# Tuning a minibinder against the glyoxalase-family protein MCEE

The target is a glyoxalase/bleomycin resistance protein/dioxygenase (MCEE, epi): MANIGQKRCFNLKIDHIAIAVEDVEKSTRDYQEAFDVKDVEFETVESEGVKVAILHLENANIELIEPTNDSSPIKKFLEKRGSGLHHIALETKNIADEVTRMEGCGIQFLGKIRSGSAGTKVTFIHPKSLSGVLTELCSKP

The starting binder has 67 residues in three helices: GIFEEALKMVDEKLEELKKQGLSKDEMLAELFKAVDKFFDENPSKNGAGIFRMVASEFNLIYFELKN

Computed backbone of the complex, before any changes:
């Protein structure tokens, strides 16, 4: 047995940390200058009203997210809370089992598991369960 | 599109619930039921993307009600 994750941490890993920003290009430059991050990917998701810079670190990503229009919830987030941490996302191999286990521990979820492209699945943990931090739980096929 | 419809549904439902004198937790529970119903009635290839946007909106609502 190569690890003891079940004793300390069930097979959860950080998938990404999402940060709401006013200007994704400027913020990307700030992060690259501070941390020497070379592996950066930009994506505009028009249907969600966001432009994202994905900064690939060794074992997780930082996602800098700029709203592209006034109807974006990220725009509303910036107006009310300013730039900063929007959510963290944790990946598990079996999201249904993890949701069941977490509910048994008193964790509240914002809704049922929903599917995305390429077989990804997500749900969100109510921020009151985790010190006010919005947390995404996801799985990839 | 469907993203804007989802966000509009959340906002309208919240305003409706505020008129009913519910506790903060009761309003949020009813809002979650409405969100689940919306997803069930509006299947999408990108349910995860819609959920991320609705979750962002919910997070702001929770923050405002908490404060």
């Amino acid at each position: 047995m190569a690890n003891i994750g079940q004793k300390r941490c069930f097979n959860l890993k950080i998938d990404h940390i999402a940060i709401a920003v006013e200007d994704v290009e400027k913020s990307t430059r700030d992060y690259q200058e501070a941390f020497d991050v070379k592996d950066v990917e930009f994506e505009t998701v028009e249907s969600e009203g966001v432009k994202v810079a994905i900064l690939h670190l060794e074992n997780a990503n930082i996602e800098l997210i700029e709203p592209t229009n006034d109807s974006s919830p990220i725009k509303k987030f910036l107006e009310k809370r300013g730039s900063g941490l929007h959510h963290i996302a944790l990946e598990t191999k079996n999201i249904a089992d993890e949701v069941t286990r977490m509910e048994g521990c008193g964790i509240q979820f914002l809704g049922k598991i929903r599917s995305g492209s390429a077989g990804t699945k997500v749900t969100f943990i109510h921020p009151k369960s985790l010190s006010g931090v919005l947390t995404e739980l996801c799985s990839k096929p | 599109g469907i993203f804007e419809e989802a966000l509009k549904m959340v906002d309208e439902k919240l305003e409706e619930l505020k008129k009913q004198g519910l506790s903060k937790d009761e309003m949020l529970a009813e809002l979650f039921k409405a969100v689940d119903k919306f997803f069930d009635e509006n299947p999408s290839k990108n349910g995860a993307g819609i959920f991320r946007m609705v979750a962002s909106e919910f997070n702001l609502i929770y923050f405002e009600l908490k404060n």

The binder's third helix lies across target strand residues H86, L110, F124 and L134, and reaches a target helix carrying P73, K76 and R81. Its second helix offers acidic side chains to target K112, R114 and K128, while its first sits near target E48 and P73. Every structure and outcome here is computed, and none has been measured.

## 1. M53→N

This mutation in helix 3 is predicted to be tolerated. Methionine rests against target E48 and P73, whereas the shorter asparagine reaches only P73. Some helix 2 contacts with target K112 and H126 also disappear, without evident cost. The starting binder remains the working design, on which the next mutant is built.

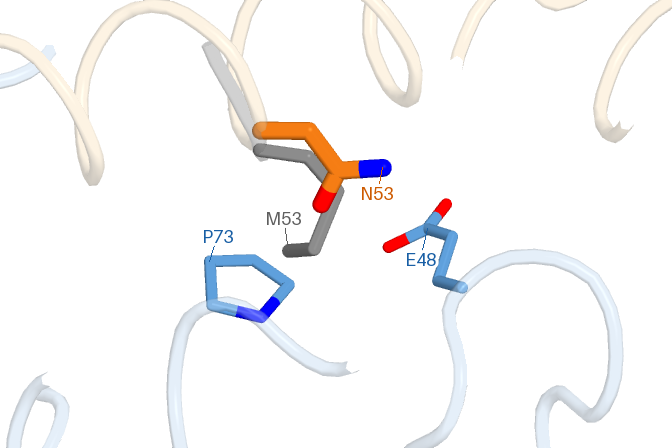
M53→N beside target E48 and P73, with the old side chain gray, the new one orange and target residues blue. In every panel, a dashed line is a polar contact in that particular model; some don't hold up in repeat predictions, and the text doesn't count them.

## 2. E4→Y

Predicted affinity is essentially unchanged by E4→Y in helix 1. Glutamate has no steady partner, and tyrosine only grazes target S71, so the position seems too peripheral to matter. E4 stays.

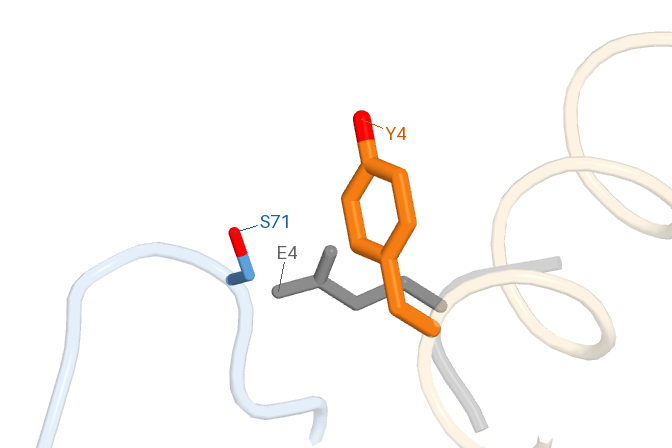
E4→Y near target S71.

## 3. F32→V

The calculation strongly favors F32→V in helix 2. Phenylalanine contacts target L110 and H126, while valine keeps only L110. A lost contact does not explain so large a gain; perhaps the ring crowds the interface and a smaller nonpolar group fits more easily. This mutant becomes the working design.

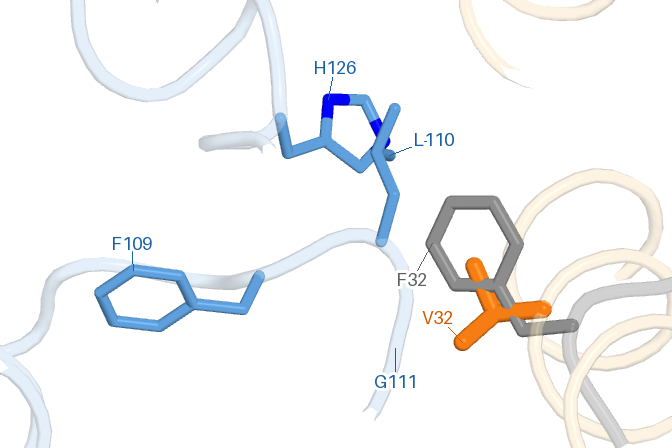
F32→V with target F109, L110, G111 and H126.

## 4. F3→L

With F3→L in helix 1, predicted affinity is higher. Leucine stays against target E48 but gives up target S47, and binder N46 now hydrogen-bonds to both. Binder D36 gains a backbone hydrogen bond with target R114, although binder D11 loses its salt bridge to target K76. The smaller side chain may let the nearby loop settle. L3 is carried forward.

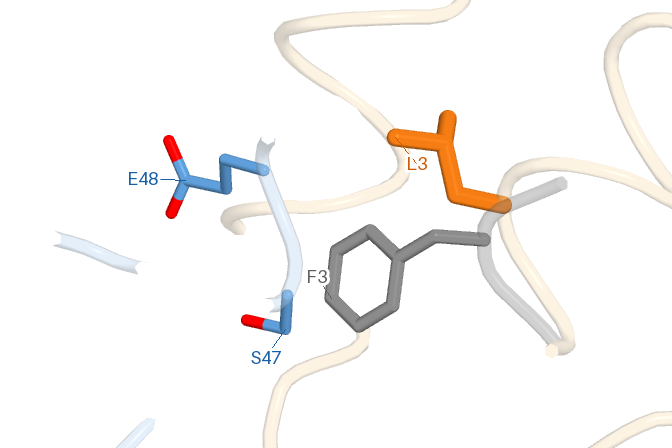
F3→L beside target S47 and E48.

## 5. N59→M

N59→M in helix 3 is neutral in the calculation. Methionine keeps asparagine's contact with target L134 and adds F77 and H86. Meanwhile, packing is lost between binder F58 and target P127, and between binder E64 and target K80, which may offset the additions. N59 stays.

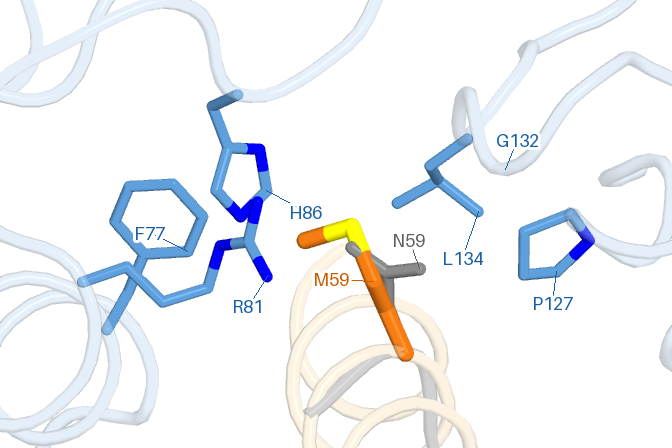
N59→M among target F77, R81, H86, P127, G132 and L134.

## 6. A48→S

Near the start of helix 3, A48→S is predicted to be tolerated. Both residues touch target V122 and form a backbone hydrogen bond with target S115. Serine seems small enough to fit, but its hydroxyl finds no partner. The working design keeps alanine.

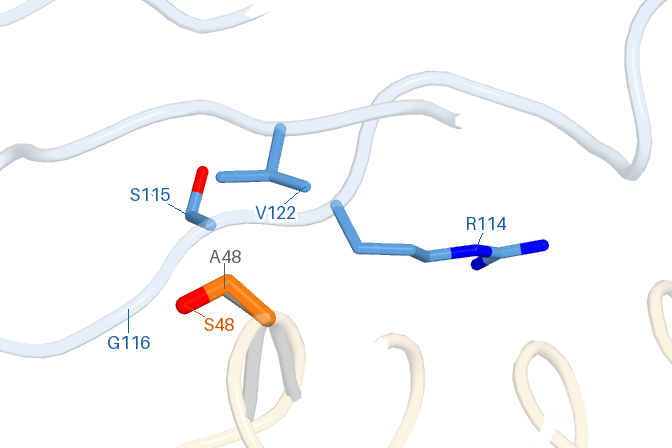
A48→S with target R114, S115, G116 and V122.

## 7. K45→N

The loop mutation K45→N leaves predicted affinity about where it was. Lysine and asparagine alike only skim target S115, G116 and S117, suggesting that the charge contributes little. The mutation is set aside.

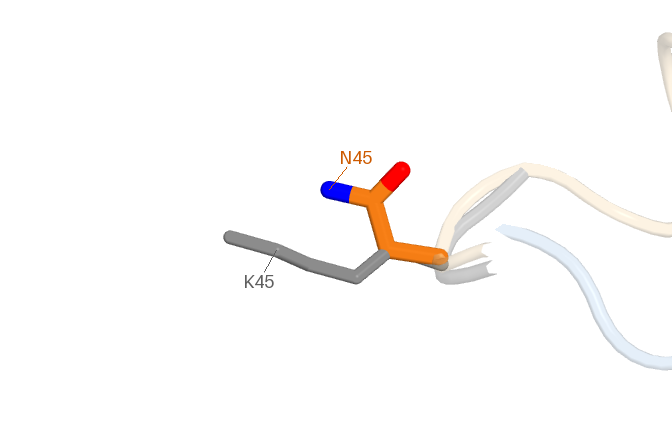
K45→N, with no target residue close enough to be drawn.

## 8. N59→V/F63→Y

The helix 3 pair N59→V/F63→Y is neither favored nor disfavored by the calculation. Valine retains target L134 and adds P127. Tyrosine lies against target R81, as phenylalanine does, and hydrogen-bonds to the backbone of target G132. The extra contacts bring no net benefit, and neither mutation is kept.

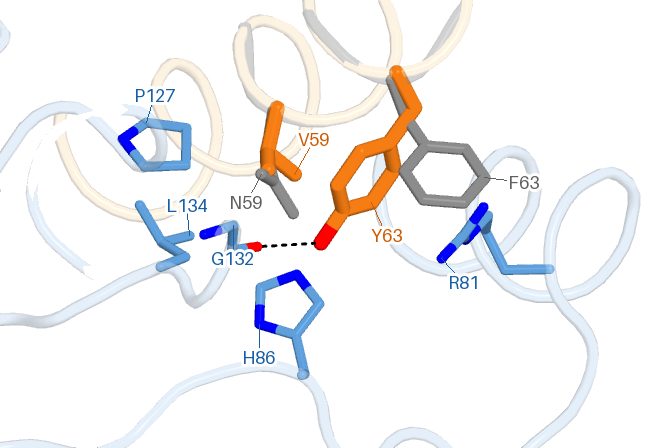
N59→V/F63→Y among target R81, H86, P127, G132 and L134.

## 9. A48→D

A48→D is predicted to be damaging. The residue leaves target S115 and V122 for target S47. Binder G47 also loses its backbone bond to target S115, and binder N46 its bonds to target S47 and E48; a new salt bridge from binder R52 to target E63 does not compensate. Since serine fits here, aspartate's charge or greater size is the likely problem. A48 stays.

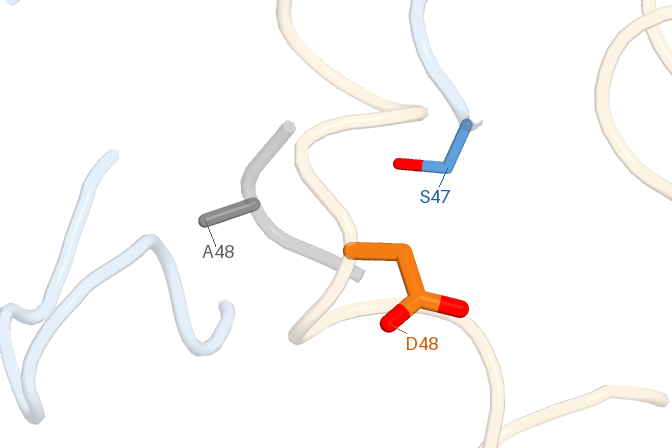
A48→D near target S47, with the old binder laid onto the new pose.

## 10. F58→L

F58→L in helix 3 is predicted to be advantageous. The ring contacts target L110, H126 and P127, whereas leucine merely brushes L110. Binder L28 now meets target H126, and binder A55 loses target L134. Less bulk may let the helices sit more comfortably, though the contacts alone do not show why. L58 joins the working design.

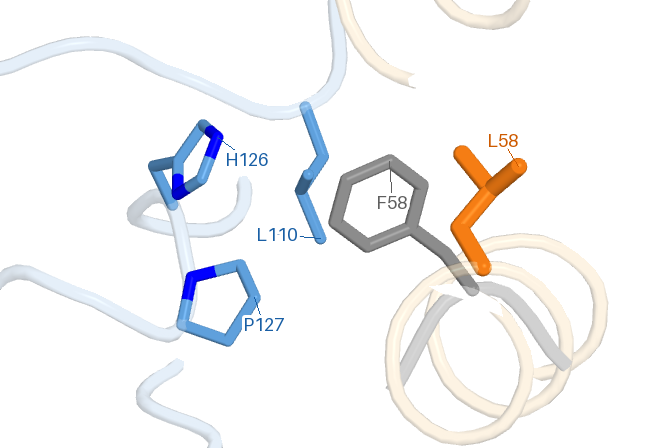
F58→L with target L110, H126 and P127.

## 11. L28→F

Predicted affinity holds steady with L28→F in helix 2. Leucine touches only target H126, and the ring adds L110 and P127. Binder N59 gains a hydrogen bond to target R81, but binder D25 loses its salt bridge to target K128, plausibly an even trade. L28 is retained.

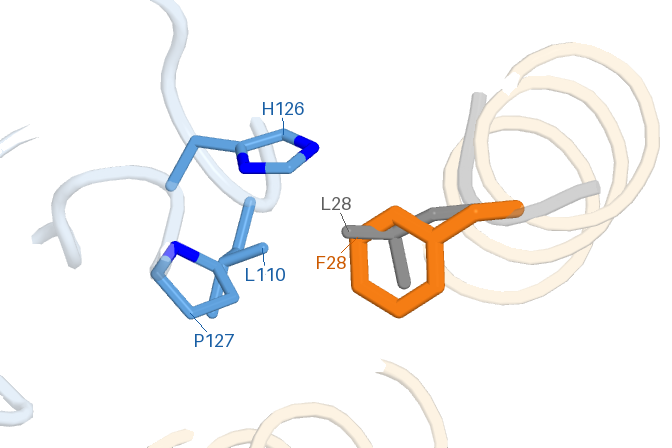
L28→F beside target L110, H126 and P127.

## 12. F63→P

F63→P is predicted to be tolerated. In the working design the ring rests on target P127 and G132, while proline just reaches target R81. Binder N59 picks up P127 and a backbone hydrogen bond with R81, and binder E64 loses packing against target K80. Proline usually disrupts helices, but probably costs little this near the chain's end. The working design is unchanged.

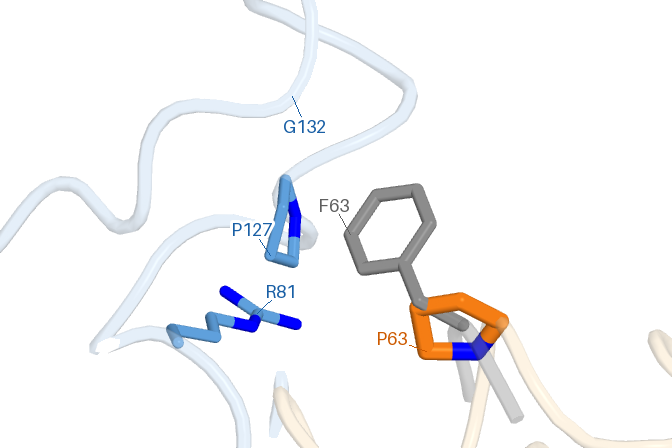
F63→P with target R81, P127 and G132.

## 13. G47→A/F63→P

The calculation favors G47→A/F63→P. Proline produces the same contact changes as it does alone, so the gain points to alanine, at least in this combination. Alanine keeps glycine's backbone bond to target S115 and adds no contact; it may help by stiffening the start of helix 3. Both mutations are carried forward.

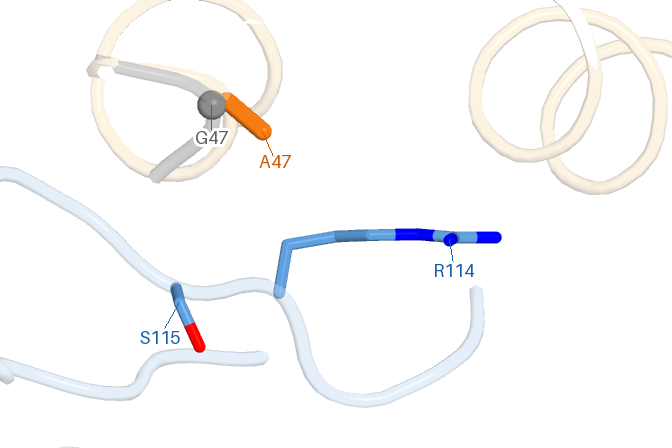
G47→A beside target R114 and S115.

## 14. N46→D

In the loop, N46→D makes little difference to predicted affinity. Asparagine hydrogen-bonds to target S47 and E48, whereas aspartate, lacking a side-chain donor, simply leans on S47. Binder A47 also loses its bond to target S115. The contacts do not explain why these losses cost so little. N46 stays.

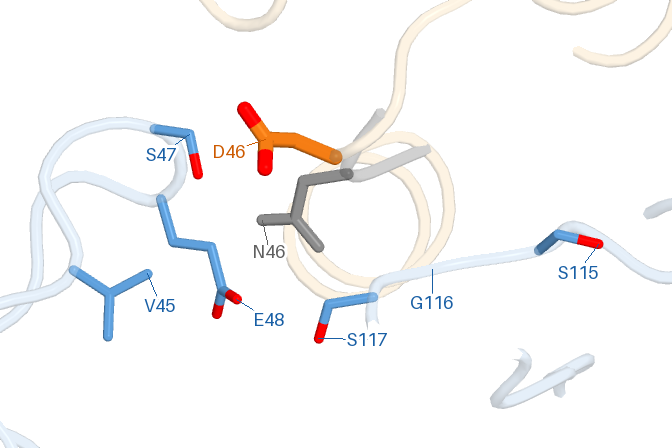
N46→D among target V45, S47, E48, S115, G116 and S117.

## 15. V32→T/A47→T

Predicted affinity is lower for V32→T/A47→T. Binder T32 still meets target L110 but brings a hydroxyl to a nonpolar contact. Binder T47 trades the backbone bond with target S115 for contact with R114, and binder L58 settles against target L110. Either threonine could be responsible, and neither is kept.

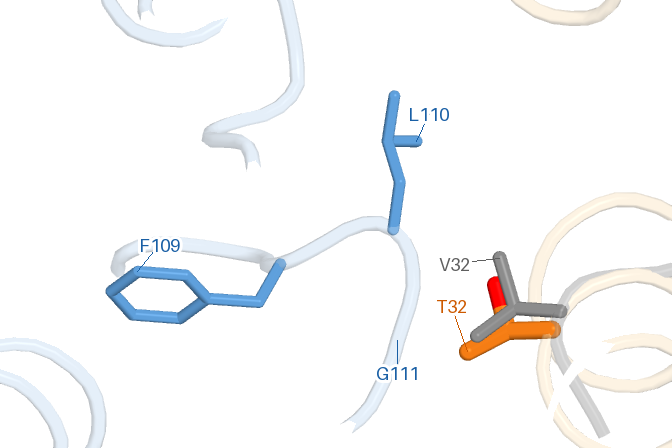
V32→T with target F109, L110 and G111.

## 16. A47→D

A47→D is predicted to be tolerated. The backbone bond to target S115 survives, in contrast to the mutant with aspartate at binder position 48. Aspartate often suits the first turn of a helix, which may let it match alanine here. The working design keeps A47.

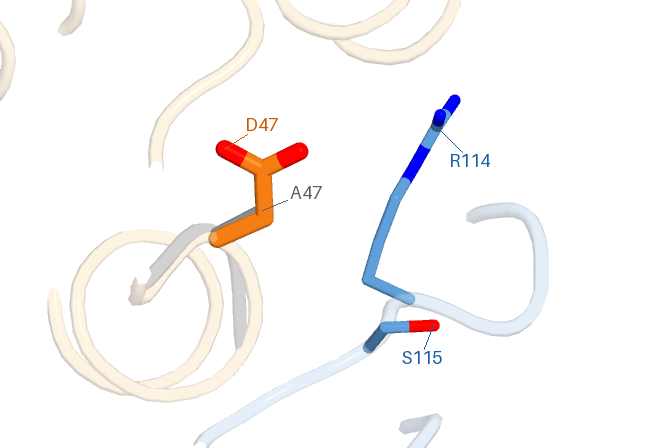
A47→D beside target R114 and S115.

## 17. D25→Q

The calculation disfavors D25→Q in helix 2. Aspartate forms a salt bridge with target K128, while neutral glutamine makes only glancing contact with target Q108 and K128. The missing charge pair probably outweighs closer packing of binder L58 on target L110. D25 stays.

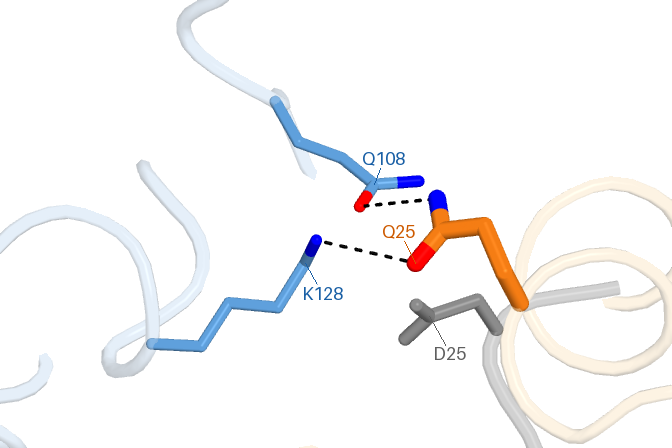
D25→Q near target Q108 and K128.

## 18. Y62→S

Y62→S in helix 3 is predicted to be damaging. Tyrosine spans target H126 and K128, but serine scarcely reaches H126. Binder L58 again closes on target L110, apparently without making up for the ring's broad surface. Y62 is retained.

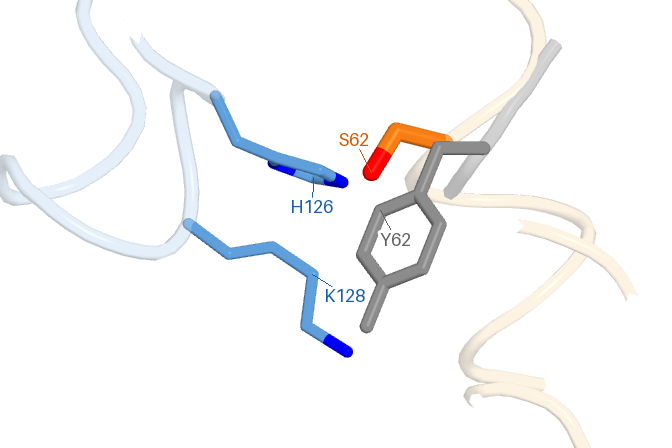
Y62→S beside target H126 and K128.

## What the target wants from a binder

The best design carries F3→L/F32→V/G47→A/F58→L/F63→P and is strongly favored over the start by the calculation: GILEEALKMVDEKLEELKKQGLSKDEMLAELVKAVDKFFDENPSKNAAGIFRMVASELNLIYPELKN

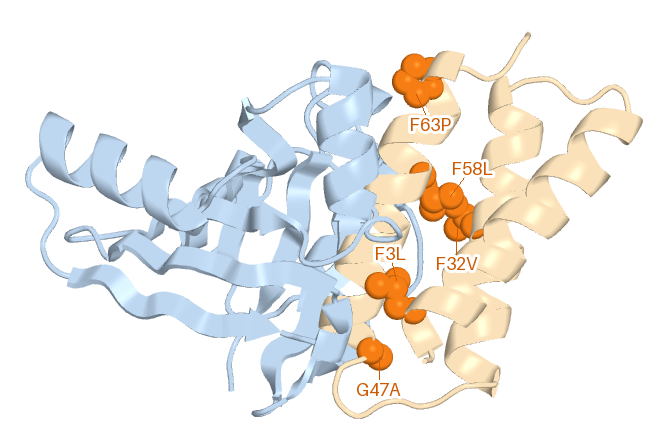
The final complex, with the target pale blue, the binder pale orange and side chains that differ from the start as orange spheres.

In this confidently modelled interface, binder F51 and A55 cover target F124, with F51 also reaching L110, while binder M53 and L60 line the target helix from P73 to R81. Binder D36 and D40 engage target K112 and R114, and binder R52 pairs with target E48 and E136. Of these binder positions only 53 is varied, so the others' importance is inferred from contacts.

The predictions favor moderate aliphatic side chains over phenylalanine at binder positions 3, 58 and especially 32. They also favor an acid at 25 facing target K128, and a large side chain such as tyrosine at 62 against target H126. Where the binder's backbone meets target S115, alanine suits both 47 and 48, with aspartate tolerated at 47 and serine at 48.

The same predictions argue against aspartate at 48, threonines at 32 and 47 together, glutamine at 25 and serine at 62. Simply adding contacts at binder positions 28, 59 or 63 brings no computed gain, which suggests that fit matters more to this surface than bulk.